The target is plasmid maintenance system killer from Bacillota.

Target sequence: MEIGYDKPKLEKYFDNYTEMQKKIGPPLTKCVKLRINQLGAATTFQEYLDIGLGKPHDLSGVDHGCYGISLTANYRLVVYPDADDLSSESLSNCKKVFIKGVIDYHGSHRSVLIP

Starting antibody Fv, with heavy (HC) and light (LC) chains each numbered sequentially: VH: EVQLVESGGGLVQPGGSLRLSCAASGFSISNNDIHWVRQAPGKGLEWVASIYLEFGSTYYADSVKGRFTISADTSKNTAYLQMNSLRAEDTAVYYCARTGDEPELFSYFVYWGQGTLVTVSS VL: DIQMTQSPSSLSASVGDRVTITCRASQSIGDNLAWYQQKPGKAPKLLIYSASNLQSGVPSRFSGSRSGTDFTLTISSLQPEDFATYYCQQWSYHSFTFGQGTKVEIK

Folding the sequences together gives this model.
């Protein structure tokens, strides 16, 4: 799939993993790199969901309309499909995904690490 | 089979230097991580240094920063720990380690060598 | 920096006993915690990762749990081969911190 960014600031990190690992550390950056490669290899967003890598699931609250993809521990790569809705039909035709960020969900806390 | 073998430990005087080696087999270090974790006699584990070859980055514990240098030679599939200005408190068994093969394990040491003893004594 | 306080420092127990070891973080670390077992003269062995997940090849009598900043390793029925020192380890982006260790001795 084509990879886009929710905010231009994200490009600094996702186009330069050396900069990303300075902010969030090498282990988490290695996870992000793997998930981005997996997203890029999938043809549609529904195909990515069907594979199930990183146990993607739809999010609620401030991240409604987004999917959380597991990195390690409580950390998630948060993305949303370039689609009109989240129906299987729409996601089966979705060929672009937007990165919202790298977000830490632990307990009742939500901390944005990237951007 | 992933294996890590440390070498280069020994007796050294305070202020001296020593270089430890971590020979890796069963994987390429060029896209991986190598860590040094030490254990003073009768004491707990202490992380010392990390090298992440895929990012070209190194990290050190405050206790060794400026004195120790982690490096690697990818042609020999071997990581090194250059230890300078050694002190008595650096006396320990030094393990090299690598994290796991899956994202959930990238922050945890799954593979360990047997350790090599460094004794810093007058 | 995050400090890990491990307790007790040592304990004695009999084969078949339920053993509980605690590790407390100085601040919230979510599930960013592992447990290792180390036998005398051997390298550490990963038991539990991400607070509660059992590493491959580790017996099911080992379990991990979290309540806030308190982490617990439980051995449901102590076996003779469980005589060892246990360490918790947290990860802080680019650095690692171990607890002081808990030595488990068999009576």
């Amino acid at each position: 799939m084509e990879i886009g960014y929710d905010k231009p600031k994200l490009e600094k990190y996702f186009d330069n993993y050396t900069e990303m690992q300075k902010k969030i550390g090498p282990p988490l950056t290695k996870c992000v790199k793997l998930r981005i490669n997996q997203l890029g290899a999938a043809t549609t967003f529904q195909e990515y969901l069907d594979i199930g890598l990183g146990k993607p699931h739809d999010l609620s609250g401030v991240d409604h309309g987004c999917y959380g993809i597991s990195l390690t521990a409580n950390y998630r790569l948060v993305v949303y499909p370039d689609a009109d809705d989240l129906s299987s039909e729409s996601l089966s035709n979705c060929k672009k995904v937007f990165i919202k960020g790298v977000i830490d969900y632990h307990g009742s806390h939500r901390s944005v690490l990237i951007p | 089979e992933v294996q890590l073998v440390e070498s280069g430990g020994g007796l050294v005087q305070p202020g001296g230097s020593l270089r430890l080696s971590c020979a890796a087999s069963g994987f390429s270090i060029s896209n991986n991580d190598i860590h040094w974790v030490r254990q003073a006699p009768g004491k707990g584990l202490e992380w010392v240094a990390s090298i992440y070859l895929e990012f070209g980055s190194t990290y050190y514990a405050d206790s060794v920063k400026g004195r120790f240098t982690i490096s690697a030679d990818t042609s020999k599939n071997t990581a090194y720990l250059q230890m300078n200005s050694l002190r008595a408190e650096d006396t320990a068994v030094y393990y090299c380690a690598r994290t796991g093969d899956e994202p959930e394990l990238f922050s945890y040491f799954v593979y360990w060598g047997q350790g090599t003893l460094v004794t810093v004594s007058s | 920096d995050i400090q890990m306080t491990q307790s007790p420092s040592s304990l004695s127990a009999s084969v078949g006993d339920r053993v509980t070891i605690t590790c407390r973080a100085s601040q919230s670390i979510g599930d960013n915690l592992a447990w290792y077992q180390q036998k005398p003269g051997k390298a550490p062995k990963l038991l539990i990762y991400s607070a509660s997940n059992l590493q491959s090849g580790v017996p099911s009598r080992f379990s991990g749990s979290r309540s806030g900043t308190d982490f617990t390793l439980t051995i449901s029925s102590l076996q003779p081969e469980d005589f060892a020192t246990y360490y918790c380890q947290q990860w802080s982006y680019h650095s690692f911190t171990f607890g002081q260790g808990t030595k488990v001795e068999i009576k």

All structures and binding outcomes here are computed, not measured.

## Trial 1

The HC Y59F/P103L variant is predicted to bind far more weakly than the incumbent, here the starting design. In the incumbent, HC Y59 in CDR-H2 hydrogen-bonds to target Q21 and rests against P26, while HC P103 in CDR-H3 meets target C31, L34 and R35. The variant cannot be placed reliably, so either the missing hydroxyl or the loss of proline's rigidity could be responsible.

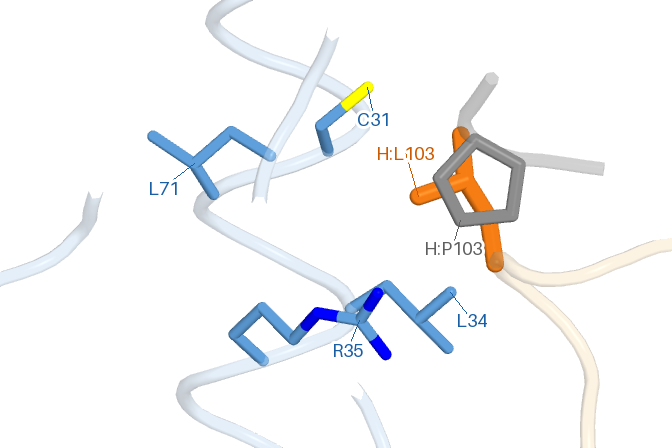
HC P103L beside target C31, L34, R35 and L71, with the old side chain gray, the new one orange and target residues blue. Only one of the repeated predictions is pictured each time, with dashes for its possible hydrogen bonds; a bond that most other predictions lack is treated as absent in the text.

## Trial 2

In the HC F106M variant, predicted recognition about equals the incumbent's. This CDR-H3 phenylalanine lies against target K30 and C31; flexible methionine keeps both and reaches L34. Elsewhere, HC E54 gains a salt bridge to target K30, while LC S28 loses its hydrogen bond to target H106. Gains and losses may cancel, and the edit is not kept.

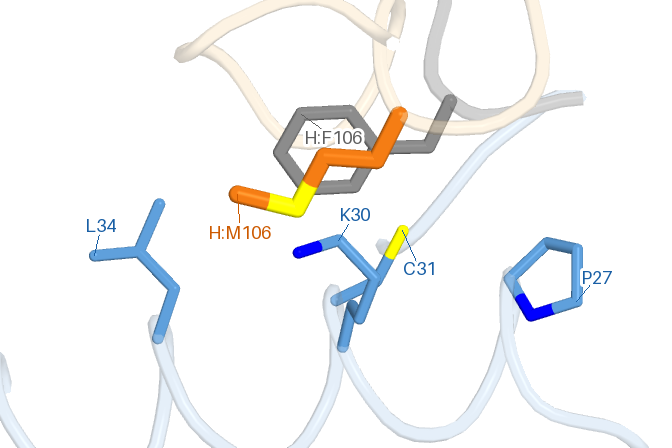
HC F106M beside target P27, K30, C31 and L34.

## Trial 3

The LC S28Q form is predicted to perform better than the incumbent and replaces it. Serine at this CDR-L1 position hydrogen-bonds to target H106, whereas the longer glutamine only grazes it. The contacts do not explain the gain.

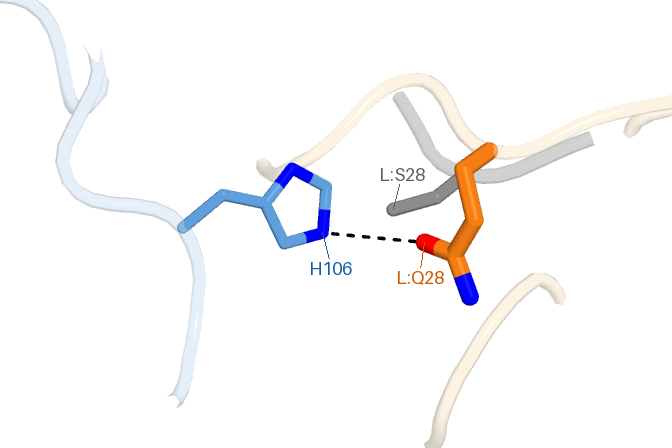
LC S28Q beside target H106.

## Trial 4

With HC F106L and LC I29Y, the modelled hold on the target is looser than the incumbent's. Leucine contacts target K30, C31 and L34, as phenylalanine now does. LC position 29 makes no lasting target contact before or after. The cost may come from losing the aromatic surface in CDR-H3 or from fitting a bulky tyrosine into CDR-L1.

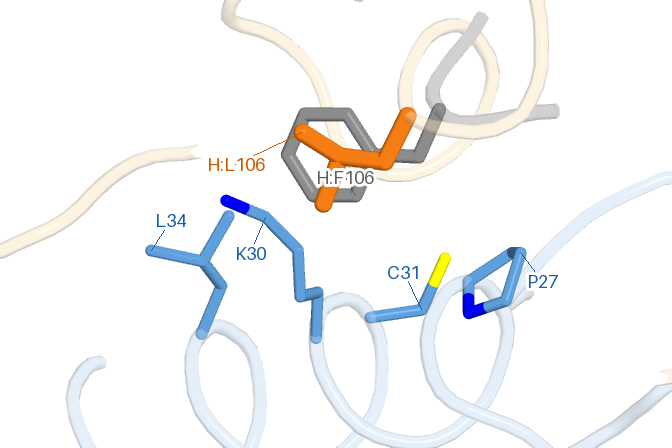
HC F106L beside target P27, K30, C31 and L34.

## Trial 5

The HC F55V/P103L variant is predicted to bind far more weakly than the incumbent. HC F55 in CDR-H2 spans target Y17, Q21, P26, T29 and K30, a surface probably too broad for valine. However, no dependable pose emerges, and HC P103L also featured in the large loss of trial 1, so valine cannot be singled out.

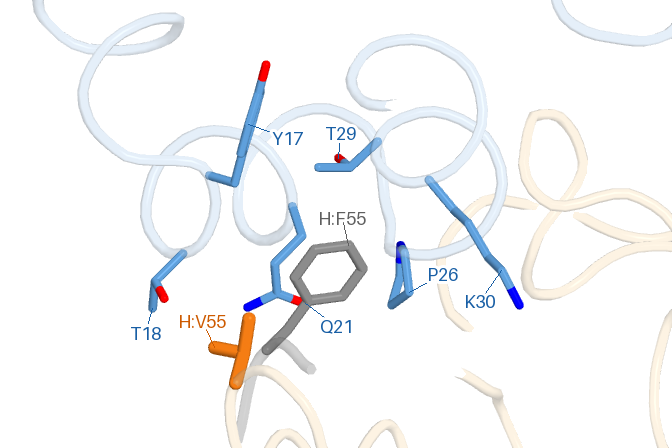
HC F55V, laid onto the earlier design's pose, beside target Y17, T18, Q21, P26, T29 and K30.

## Trial 6

In the HC D33Y/T99Q variant, predicted recognition is far poorer than the incumbent's. HC D33 in CDR-H1 forms a salt bridge with target K30; tyrosine instead leans on P26 and P27. HC position 99 in CDR-H3 only brushes target K30 before and after. Both side chains grow, so crowding may matter as well as the lost charge.

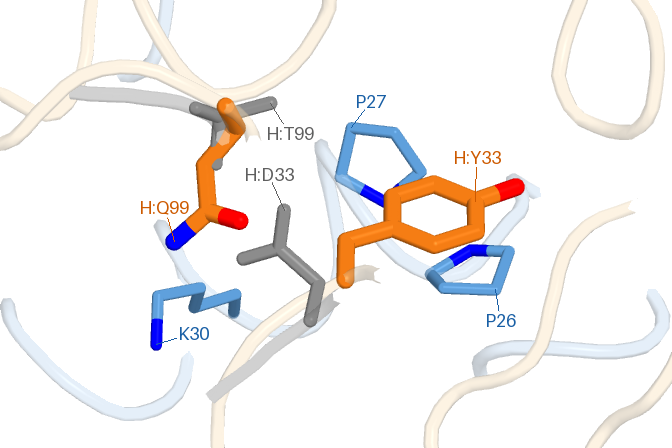
HC D33Y/T99Q beside target P26, P27 and K30.

## Trial 7

The HC T99S/F106W form is predicted to perform better than the incumbent, and both edits carry forward. Serine gives up a marginal contact with target K30, while tryptophan covers K30, C31 and L34 with a larger ring system. LC Y93 gains contact with target Y75 and L113, and LC H94 hydrogen-bonds to the target Q21 backbone. Losses include the HC D33 salt bridge, which therefore seems dispensable here. The smaller serine may make room for tryptophan, but neither edit is isolated.

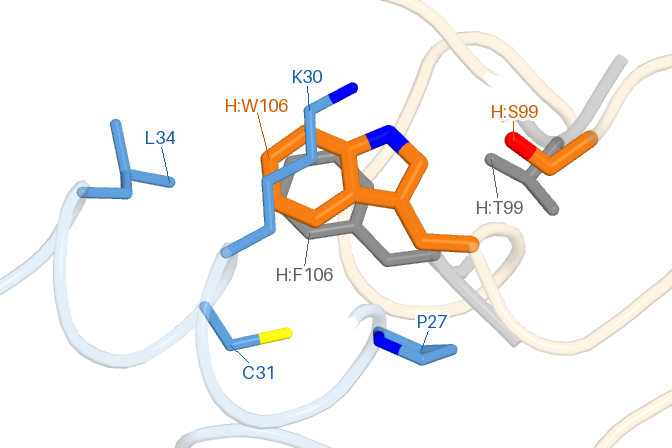
HC T99S/F106W beside target P27, K30, C31 and L34.

## Trial 8

With HC Y52V, the modelled hold is far looser than the incumbent's. This CDR-H2 tyrosine lies across target P26 and P27, whereas valine reaches only P26. LC H94 also loses its hydrogen bonds to the target backbone, and new salt bridges to target K30 do not compensate. Aromatic rings stack well on proline, and valine is probably too short to substitute.

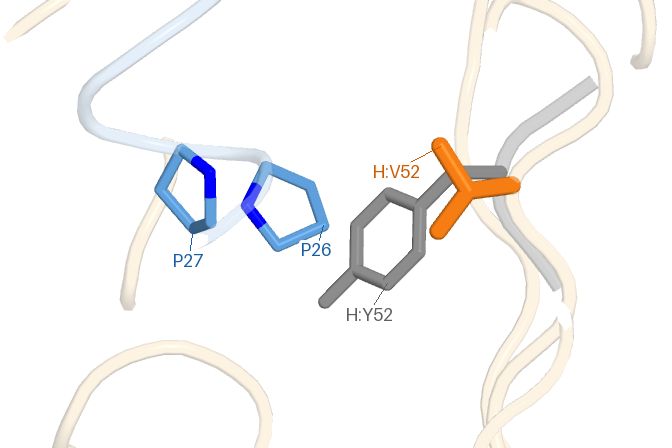
HC Y52V beside target P26 and P27.

## Trial 9

The HC S107T variant is predicted to bind about as strongly as the incumbent and is not kept. The added methyl group in CDR-H3 turns a glancing contact with target P27 into packing, while LC W91 trades target T72 for P27. Contact appears to be redistributed without a net benefit.

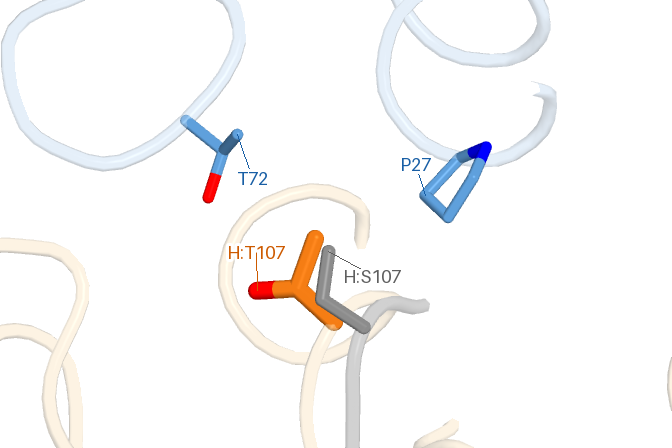
HC S107T beside target P27 and T72.

## Trial 10

With HC F55H and LC D31T, predicted recognition is far poorer than the incumbent's. Histidine offers a smaller, more polar ring to the broad patch around target Y17 and P26. LC D31 in CDR-L1 only skims target A73 and N74, which makes the HC edit the likelier cause, though the paired variant has no reliable pose to confirm this.

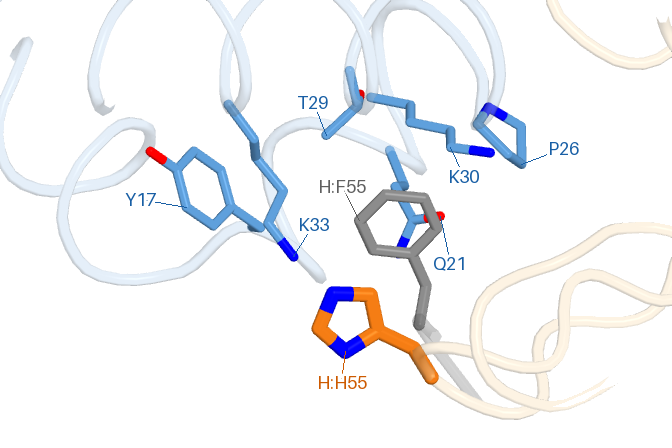
HC F55H beside target Y17, Q21, P26, T29, K30 and K33.

## Trial 11

The form carrying the reversions HC W106F and LC Q28S is predicted to perform worse than the incumbent. Phenylalanine contacts target P27 in place of L34, and serine grazes target H106, with which glutamine has no lasting contact. The HC D33 salt bridge returns without offsetting the loss. This supports keeping tryptophan and glutamine but does not separate their contributions.

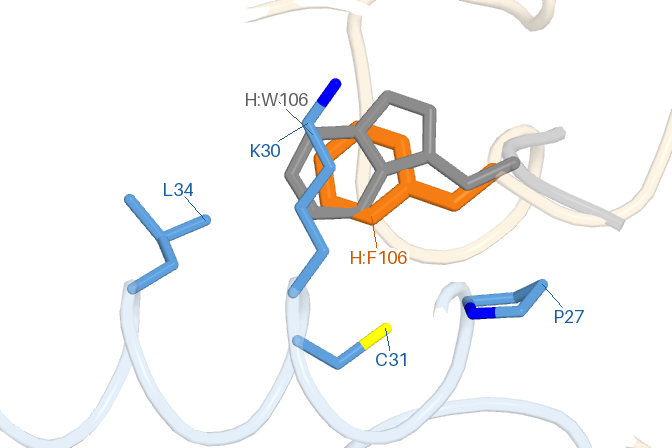
HC W106F beside target P27, K30, C31 and L34.

## Trial 12

With LC S92D/H94Y, the modelled hold is tighter, and this variant becomes the incumbent. In CDR-L3, histidine hydrogen-bonds to the backbone of target Q21 and K22. Tyrosine bonds instead to the backbone of K22 and K23 and settles against K22 and G25. Its longer reach plausibly helps. LC position 92 makes no persistent contact in either form, although aspartate could complement this lysine-rich surface from a distance.

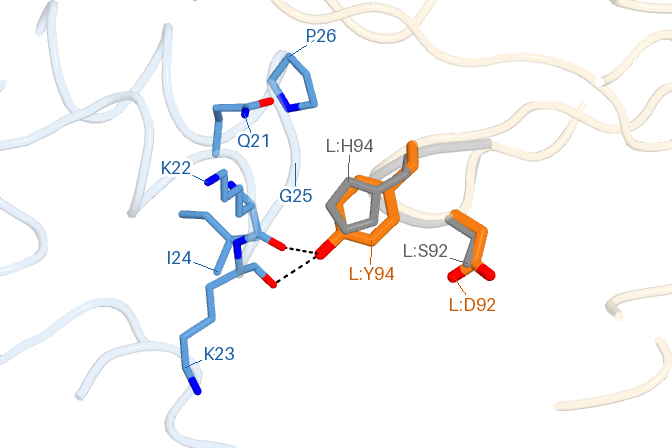
LC S92D/H94Y beside target Q21 through P26.

## Trial 13

The HC Y52G/S57L variant is predicted to bind far more weakly than the incumbent. Glycine removes the ring covering target P26 and P27, and leucine's side chain cannot reproduce the CDR-H2 serine's hydrogen bond to target Q21. Either could contribute, but the variant's placement is uncertain.

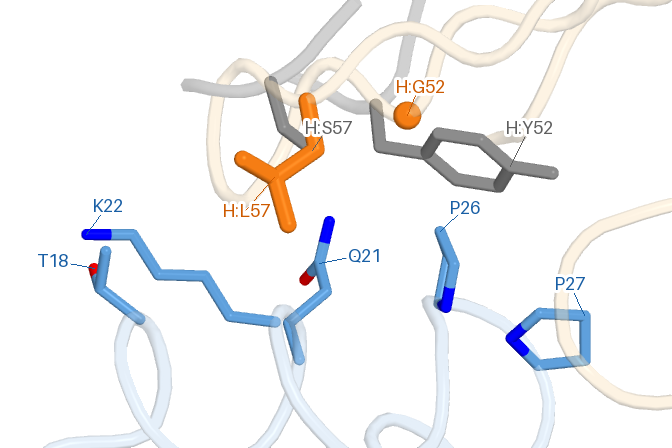
HC Y52G/S57L beside target T18, Q21, K22, P26 and P27.

## Trial 14

In the HC Y52M/F55Y variant, predicted recognition is far poorer than the incumbent's. Both original rings meet target P26. Methionine lacks a flat face, and tyrosine adds a hydroxyl that may not fit where phenylalanine sits. Without a trustworthy pose, both explanations remain tentative.

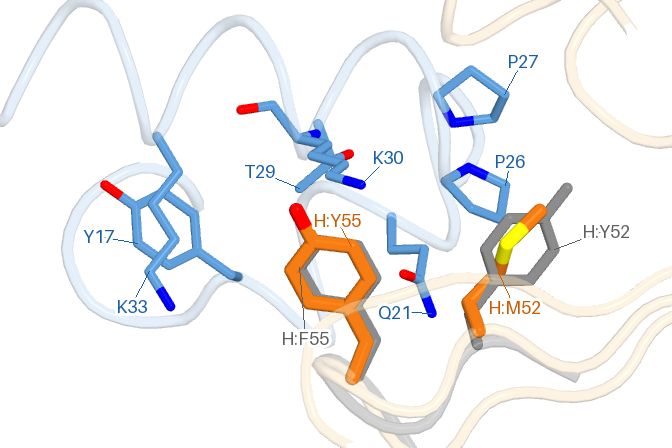
HC Y52M/F55Y beside target Y17, Q21, P26, P27, T29, K30 and K33.

## Trial 15

The HC Y52F/P103G form is predicted to perform far worse than the incumbent. Phenylalanine preserves contact with target P26 and P27, while glycine loses proline's packing against target L34 and only brushes C31. A more flexible CDR-H3 is a plausible cause, although the missing tyrosine hydroxyl may also matter.

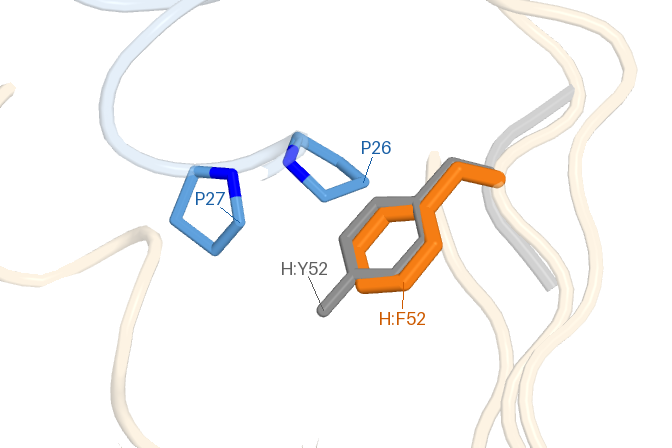
HC Y52F beside target P26 and P27.

## Final design

The best design carries HC T99S/F106W and LC S28Q/S92D/H94Y. Its interface is confidently modelled, and it is predicted to bind far better than the start.

Final sequence: VH: EVQLVESGGGLVQPGGSLRLSCAASGFSISNNDIHWVRQAPGKGLEWVASIYLEFGSTYYADSVKGRFTISADTSKNTAYLQMNSLRAEDTAVYYCARSGDEPELWSYFVYWGQGTLVTVSS VL: DIQMTQSPSSLSASVGDRVTITCRASQQIGDNLAWYQQKPGKAPKLLIYSASNLQSGVPSRFSGSRSGTDFTLTISSLQPEDFATYYCQQWDYYSFTFGQGTKVEIK

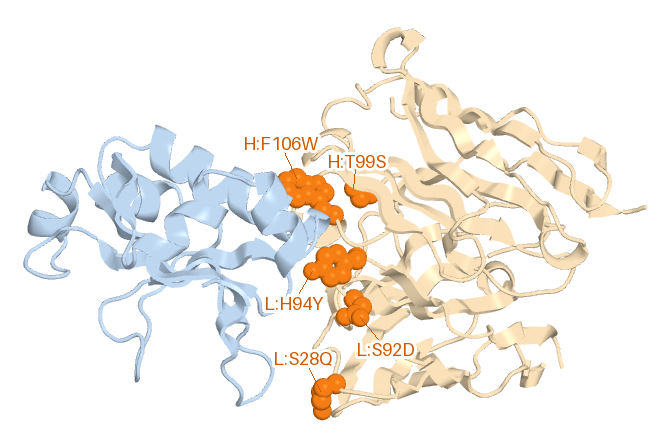
The final complex, with the target pale blue, the binder pale orange and side chains that differ from the start as orange spheres.

The predictions favor aromatic side chains against the target's helical surface: HC Y52 over target P26 and P27, HC F55 across target Y17, Q21, P26, T29 and K30, and HC W106, paired with a small HC S99, against target K30, C31 and L34. LC W91 and Y93 meet target Y75, while LC Y94, introduced with LC D92, engages the backbone of target K22 and K23. Polar support comes from HC S57 and Y59 at target Q21 and HC E54 at target K33. LC Q28 is favored without an evident structural reason.

The predictions argue most directly against shrinking HC Y52. Paired edits also caution against replacing HC F55 or P103, or enlarging HC positions 33 and 99 together. Preserving the aromatic packing appears to matter more than securing a salt bridge to target K30.